The target was a DUF2141 domain-containing protein.

Target sequence: MVGLALAFGGAGTSAAADNIGDLTIHATGFAHAHGHAVAKLFAPGDNVLGPGRWQVGMPIDGGAAVFRFKGLPAGRYAAVVFHDENDNGVIDHGLLGPSEPLGFSGGFVLSLVSGRPDFERLKFDFKPPTQTLELQVR

Starting minibinder sequence: HEKKRKVRIAVRLYDKNGNLLYQMYINTDEDELEEYLKQALDMAEDEAEELNADVVVVIVVASDDDNEEEKKEVEKKAIEILLKLLKQ

This is the structural model for those sequences.
Amino acid sequence: MVGLALAFGGAGTSAAADNIGDLTIHATGFAHAHGHAVAKLFAPGDNVLGPGRWQVGMPIDGGAAVFRFKGLPAGRYAAVVFHDENDNGVIDHGLLGPSEPLGFSGGFVLSLVSGRPDFERLKFDFKPPTQTLELQVR
Amino acid sequence: HEKKRKVRIAVRLYDKNGNLLYQMYINTDEDELEEYLKQALDMAEDEAEELNADVVVVIVVASDDDNEEEKKEVEKKAIEILLKLLKQ
Repeated sequence: MVGLALAFGGAGTSAAADNIGDLTIHATGFAHAHGHAVAKLFAPGDNVLGPGRWQVGMPIDGGAAVFRFKGLPAGRYAAVVFHDENDNGVIDHGLLGPSEPLGFSGGFVLSLVSGRPDFERLKFDFKPPTQTLELQVR
Repeated sequence: HEKKRKVRIAVRLYDKNGNLLYQMYINTDEDELEEYLKQALDMAEDEAEELNADVVVVIVVASDDDNEEEKKEVEKKAIEILLKLLKQ
């Protein structure tokens, strides 16, 4: 057991671990609040067209949603956010579903010219102890 | 022995009226289950406090493609991990 026991015993914050921290994704541009906002977070080697290593659903408020991912090692990640307008209580479908609003990390914009996203196109560096990623859903 | 079975950890938070406040999935391999289950419980605690949730549900699910014997092994491992963590 490393000294991480102290970090897990705090008020839910794990800031004491070596090279581990909290990522916040602040997503904006949701046209309405029906359904849920969904963020998928991917680690190296994950398929960004799949369900994601982490997947979080949050309500939309004021056209925005905030997703928190705690205890992440420093490194490269990829993120996809979408608006699940047909909320059925389970948020787990493929990246290229029908015309749902989408947001991507890494400055990627989906188009016929860009082609399909992949990890290298979406990647960003996560640097503990905290970092906020801003995404716009379109 | 070293086959990496896929597992999913699901966390769901509800208010007293049964409204879903928060949902999270972690999709990982069985050999990383303890690490990610600790993360999931910690995130669940924090989000429950932030959102004033009344009910926390944590679910560990084997892959849908696994046979019944494999699913039982994953469930047994998940139970052992949870008992270990609650002892802390």

Nothing here was measured experimentally; all structures and binding effects are computational predictions.

## Trial 1: D42L

The substitution was D42L, in the binder's first helix, and the predicted outcome was a gain of affinity over the starting design. The aspartate had only grazed target S14, whereas the leucine rested against target K70. A lysine carries a long hydrocarbon stem beneath its charged tip, and covering that stem with a nonpolar side chain was a plausible source of the gain. D42L was carried forward, and this variant became the reference, the best design so far.

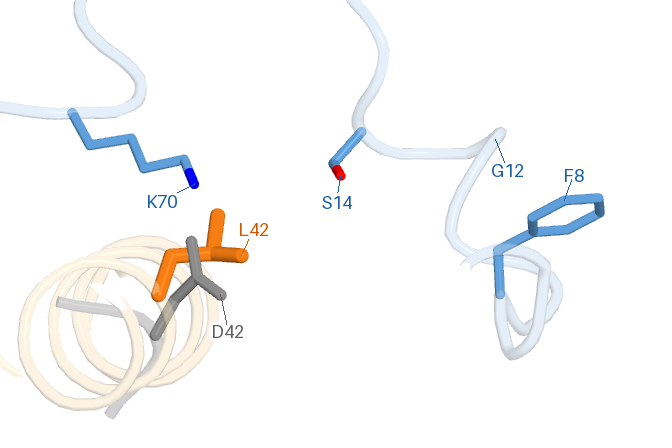
D42L near target F8, G12, S14 and K70, with the old side chain in gray, the new one in orange and target residues in blue. Dashes in these pictures mark polar contacts in a single prediction; the text goes by what most predictions agree on, which may be fewer bonds.

## Trial 2: E50I

The E50I variant was predicted to bind more tightly than the reference. At this position, farther along the first helix, both glutamate and isoleucine lay against target R68. The glutamate had formed no salt bridge there, so a branched hydrocarbon may simply have been a better partner for the arginine's stem. Elsewhere, the salt bridge between binder R8 and target D92 disappeared without cancelling the gain. E50I joined the reference.

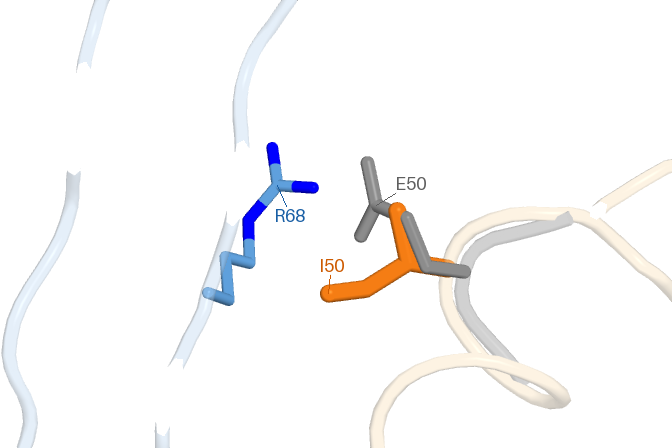
E50I beside target R68.

## Trial 3: Q23E, M24L and E70V

Carrying Q23E and M24L in its second strand and E70V in its second helix, the binder was expected to bind the target more readily. Binder position 23 kept its backbone hydrogen bond to target G57, although the glutamate gave up the glutamine's contact with target V90. Binder M24 had packed against target V56, while the shorter leucine only brushed Q55 and V56. Binder position 70 had no lasting contact with the target before or after.

These contacts did not explain the improvement, and no single substitution could be credited. All three entered the reference.

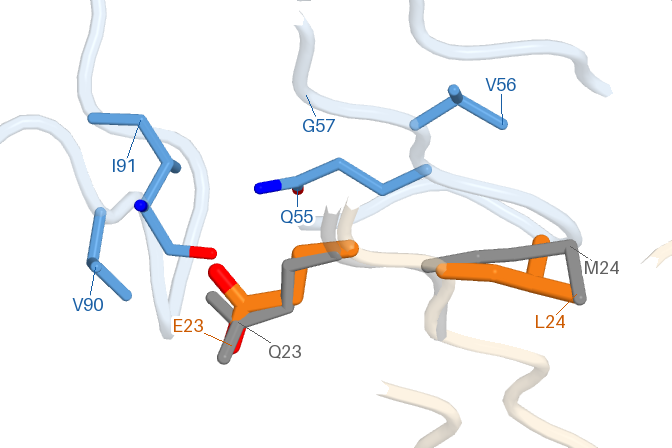
Q23E and M24L near target Q55, V56, G57, V90 and I91, with the old binder laid onto the new pose.

## Trial 4: E45K

With E45K installed in the first helix, the design was predicted to be a roughly equivalent binder. The glutamate had made glancing contact with target G9, G10 and A11, and the lysine found no steady partner. Tolerance of a full charge reversal suggested that this position contributed little to the interface. The reference was unchanged.

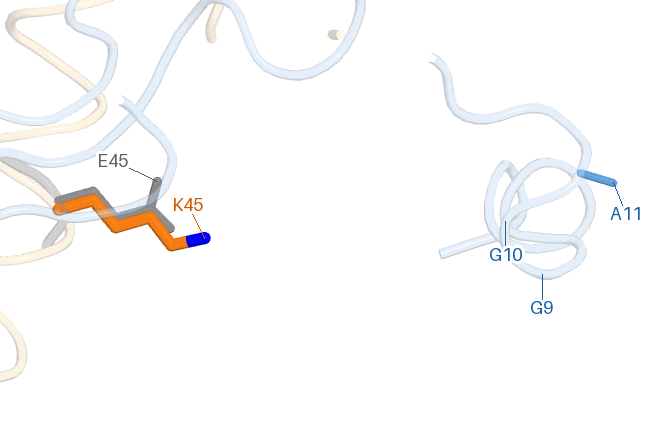
E45K near target G9, G10 and A11.

## Trial 5: I26A

I26A, in the second strand, was predicted to reduce affinity sharply relative to the reference. The alanine still touched target W54, as the isoleucine had, but the binder shifted on the target. Binder L24, A40 and M43 came into contact with W54, and binder Q39 lost its hydrogen bond to that tryptophan.

The isoleucine's bulk probably filled the space beside the indole ring in a way that supported the surrounding interactions. The new contacts evidently did not make up for its removal, and I26 was retained.

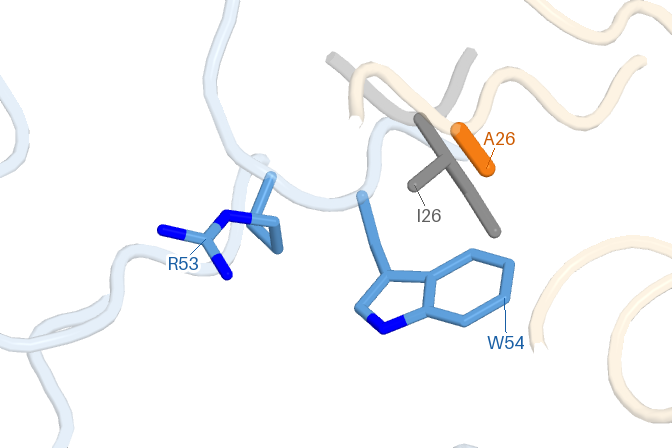
I26A beside target R53 and W54.

## Trial 6: R8E and I26D

With R8E in the first strand and I26D in the second, the modelled association deteriorated severely. The variant could not be placed reliably on the target, so its contacts could not be read. In the reference, binder R8 had only skimmed target D92, while I26 lay against target W54.

Burying an aspartate against a tryptophan would be costly, and a glutamate near D92 could add repulsion. The I26A result made position 26 the likelier cause, but this trial did not separate the two. Neither substitution was kept.

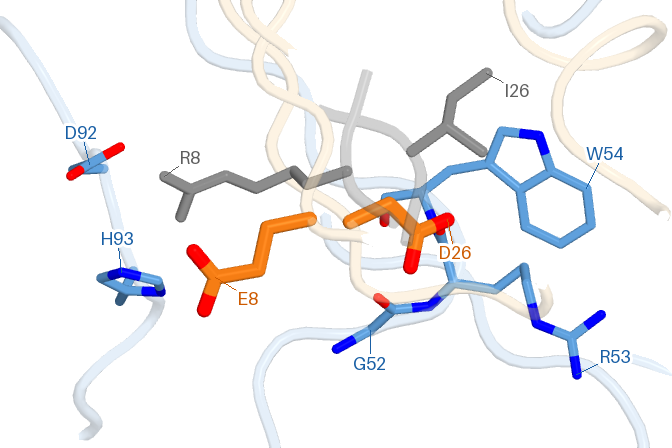
I26D and R8E with target G52, R53, W54, D92 and H93, the variant laid onto the earlier design's pose.

## Trial 7: E23I and Y36V

This trial combined E23I in the second strand with Y36V in the first helix, and the predicted outcome was a large loss of affinity. Isoleucine at binder position 23 preserved the backbone hydrogen bond to target G57. Binder Y36 had hydrogen-bonded to target R53 and leaned on W54, but valine held no steady contact with the target.

The binder also moved. Its Q39 lost the hydrogen bond to target W54, its L42 left target K70, and its M43 traded target F69 for W54. Binder L20 gained packing and a backbone hydrogen bond with target H36. Removal of the tyrosine was the more obvious explanation, although a contribution from E23I could not be excluded. Both were discarded.

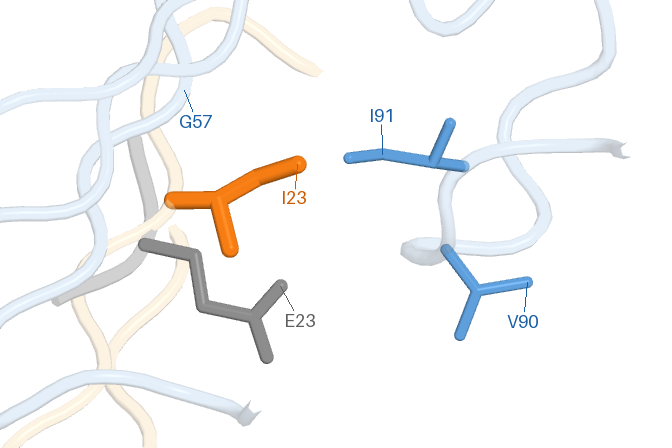
E23I near target G57, V90 and I91.

## Trial 8: Y25I

The Y25I variant was computed to bind about as tightly as the reference. This second-strand position kept its backbone hydrogen bond to target Q55, while the pose shifted and the packing contact moved from target I91 to D92. Hydrogen bonds between strand backbones need no particular side chain, and isoleucine is well suited to strands, which may explain why the aromatic ring was dispensable. The reference kept Y25.

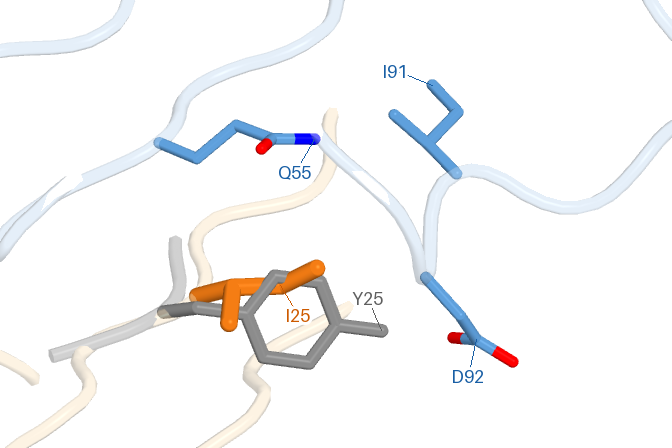
Y25I with target Q55, I91 and D92.

## Trial 9: I59D and L83K

Given I59D in its third strand and L83K in its second helix, the binder was predicted to engage the target more readily. Binder I59 had lightly touched target V2, G3 and L4, and the aspartate made no persistent contact. Binder position 83 had no steady partner on the target as either leucine or lysine.

Both substitutions replaced a hydrophobic side chain with a charged one, but the contacts offered no explanation for the gain, and neither was tested alone. Both were carried into the reference.

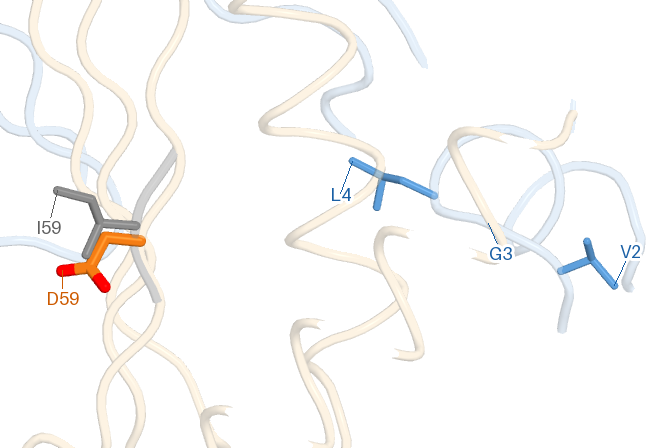
I59D near target V2, G3 and L4.

## Trial 10: E45K and A78G

With E45K in the first helix and A78G in the second, the design was expected to be about as good a binder as the reference. Binder E45 had no stable contact in this reference, whereas the lysine reached target L6. Binder position 78 stayed out of the interface. Glycine generally weakens a helix, but neither that risk nor the added contact showed up as a net change. The pair was not adopted.

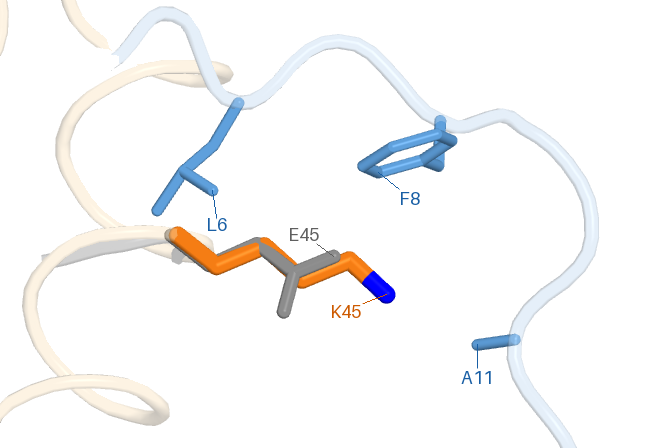
E45K near target L6, F8 and A11, with the old binder laid onto the new pose.

## Trial 11: Y36E

Compared with the reference, Y36E in the first helix was predicted to reduce affinity greatly. The tyrosine had hydrogen-bonded to target R53 and packed against both R53 and W54, while the glutamate scarcely reached W54. Farther along the helix, binder Q39 lost its hydrogen bond and packing with W54, and binder L42 came away from target K70.

An acid might have seemed a natural partner for R53, yet no salt bridge appeared. The site seemed to need the tyrosine's broad ring and long reach more than a complementary charge. This trial isolated position 36 and strengthened the suspicion against Y36V in trial 7. Y36 stayed.

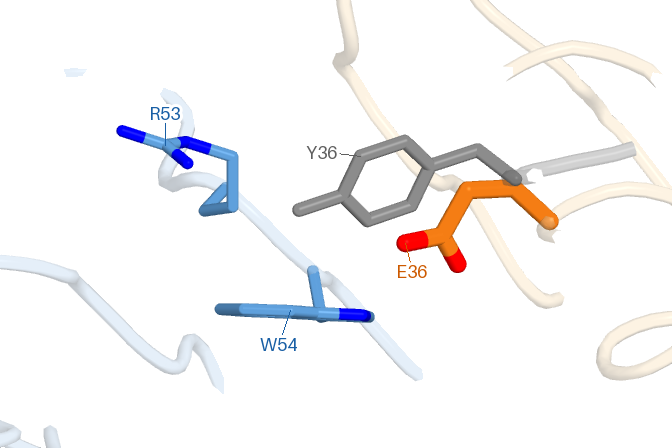
Y36E beside target R53 and W54.

## Trial 12: Y25I

With Y25I, now made in the reference containing I59D and L83K, the modelled association seemed to hold. Tyrosine and isoleucine again formed the same backbone hydrogen bond to target Q55. A new contact between binder E75 and target V2 brought no clear benefit. As in trial 8, position 25 appeared to work mainly through its backbone, and the substitution was set aside.

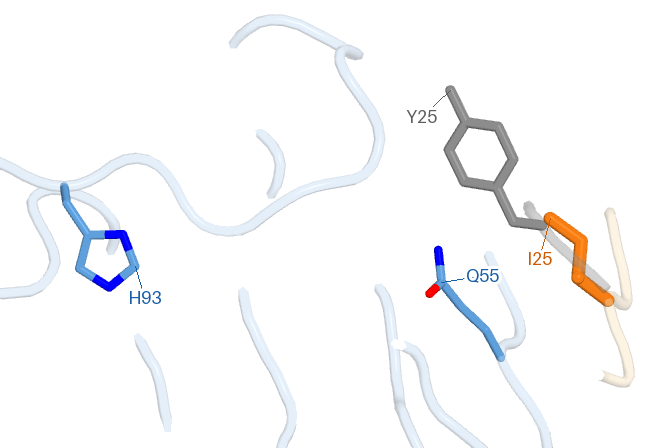
Y25I with target Q55 and H93.

## Trial 13: E35D

For E35D, in the first helix, the predicted outcome was essentially no change in affinity. The substitution shortened the side chain while preserving its charge, and neither residue engaged the target consistently. Although binder position 35 was next to the sensitive Y36, neighbors in a helix point about a hundred degrees apart and can have very different roles. E35 remained in the reference.

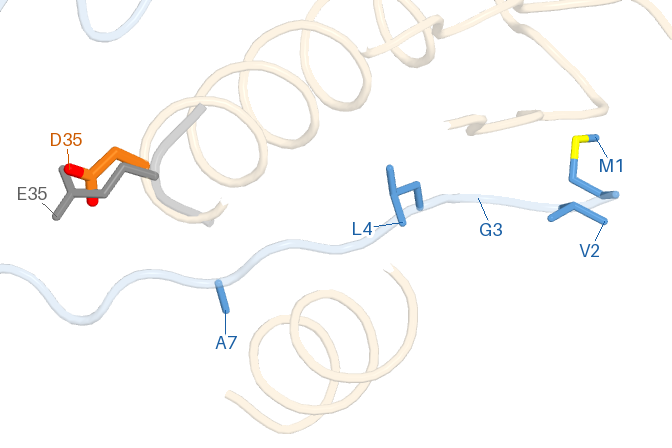
E35D with target M1, V2, G3, L4 and A7.

## Trial 14: Y25I, E45K and E47A

The variant with Y25I in the second strand and E45K and E47A in the first helix was predicted to bind about as tightly as the reference. Binder position 25 maintained its backbone bond to target Q55, and position 45 had no regular contact in either form.

Alanine at binder position 47 removed the salt bridge to target R68, but binder D46 formed one with that arginine instead. The neighboring acid may have compensated, so the result did not show that R68 could go without a charged partner. None of the three was carried forward.

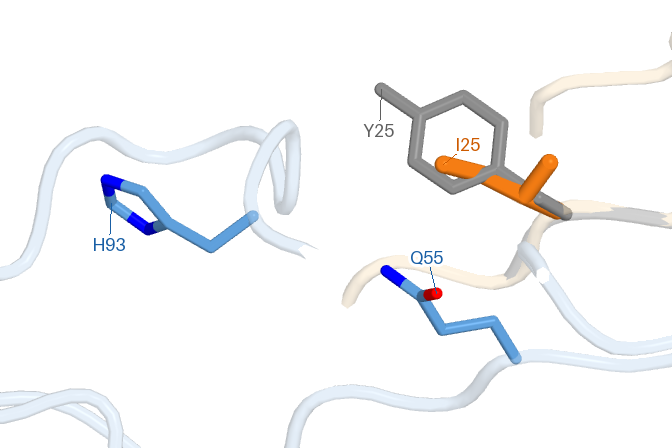
Y25I shown alongside target Q55 and H93.

## Trial 15: E45K and I79L

Bearing E45K in its first helix and I79L in its second, the binder was computed to bind the target much as before. Neither position had a lasting target contact before or after, which was consistent with the neutral result. The pose shifted, for reasons the contacts did not reveal. The reference stood.

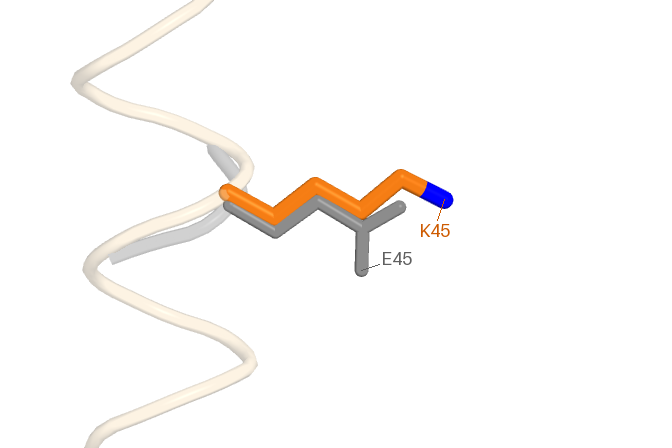
E45K, with no target residue close enough to be drawn.

## Trial 16: L24F

With L24F installed in the second strand, the design was predicted to be a far inferior binder. The leucine had made only slight contact with target Q55 and V56, whereas the phenylalanine packed against V56, so the contacts alone did not account for the loss. Methionine had also contacted V56 from this position in earlier designs. One possibility was that a rigid, bulky ring fitted poorly where more flexible aliphatic chains could be accommodated. L24 was kept.

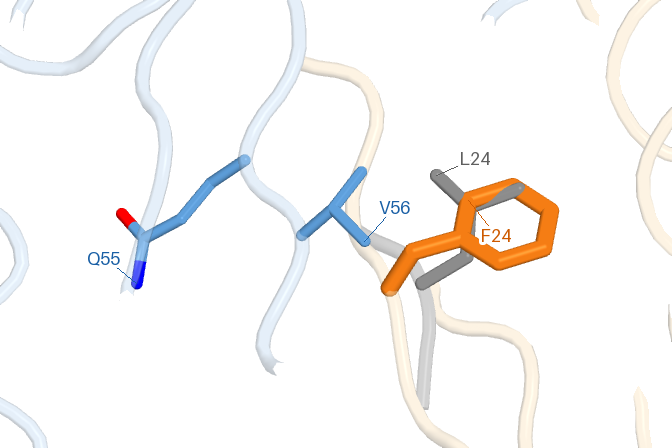
L24F beside target Q55 and V56, with the old binder laid onto the new pose.

## The resulting design and the target's preferences

The best design overall came from trial 9 and carried Q23E, M24L, D42L, E50I, I59D, E70V and L83K. It was predicted to bind far better than the starting design, and its interface was modelled with confidence.

Final sequence: HEKKRKVRIAVRLYDKNGNLLYELYINTDEDELEEYLKQALLMAEDEAEILNADVVVVDVVASDDDNEEVKKEVEKKAIEILKKLLKQ

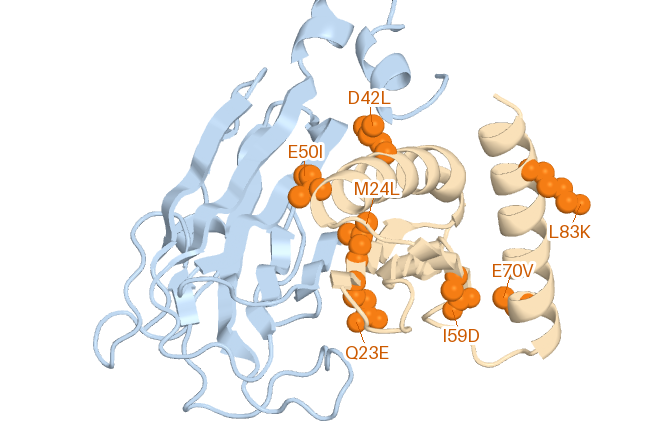
The whole final complex, with the target in pale blue, the binder in pale orange and side chains that differ from the start as orange spheres.

The predictions favored a binder that paired a strand with the target's strand and laid a helix across the adjacent side chains. Binder E23, Y25 and N27 made backbone hydrogen bonds to target G57, Q55 and R53, respectively. N27 also bonded to the backbone of target G52, and binder Y22 covered target V56 and M58, although neither binder position was varied. Position 25 accepted either tyrosine or isoleucine.

Target W54 appeared to be the most demanding site. The predictions favored a substantial hydrophobic side chain, isoleucine, at binder position 26 and tyrosine at 36, where it also engaged target R53. Binder Q39 was never substituted, but its hydrogen bond to W54 vanished in several of the poorest variants.

Along target R68, F69 and K70, the favored helix combined nonpolar packing with nearby acids. Leucine at binder position 42 and isoleucine at 50 each improved predicted binding, against target K70 and R68 respectively. Binder M43 lay on F69 and K70, binder D46 touched K70, and binder E47 supplied a salt bridge to R68 that D46 could apparently take over.

The predictions argued against shrinking binder I26 to alanine, replacing Y36 with a shorter nonaromatic residue, or putting phenylalanine at 24, and probably against a charge at 26. Variants at the peripheral binder positions 35, 45, 78 and 79 offered no predicted advantage.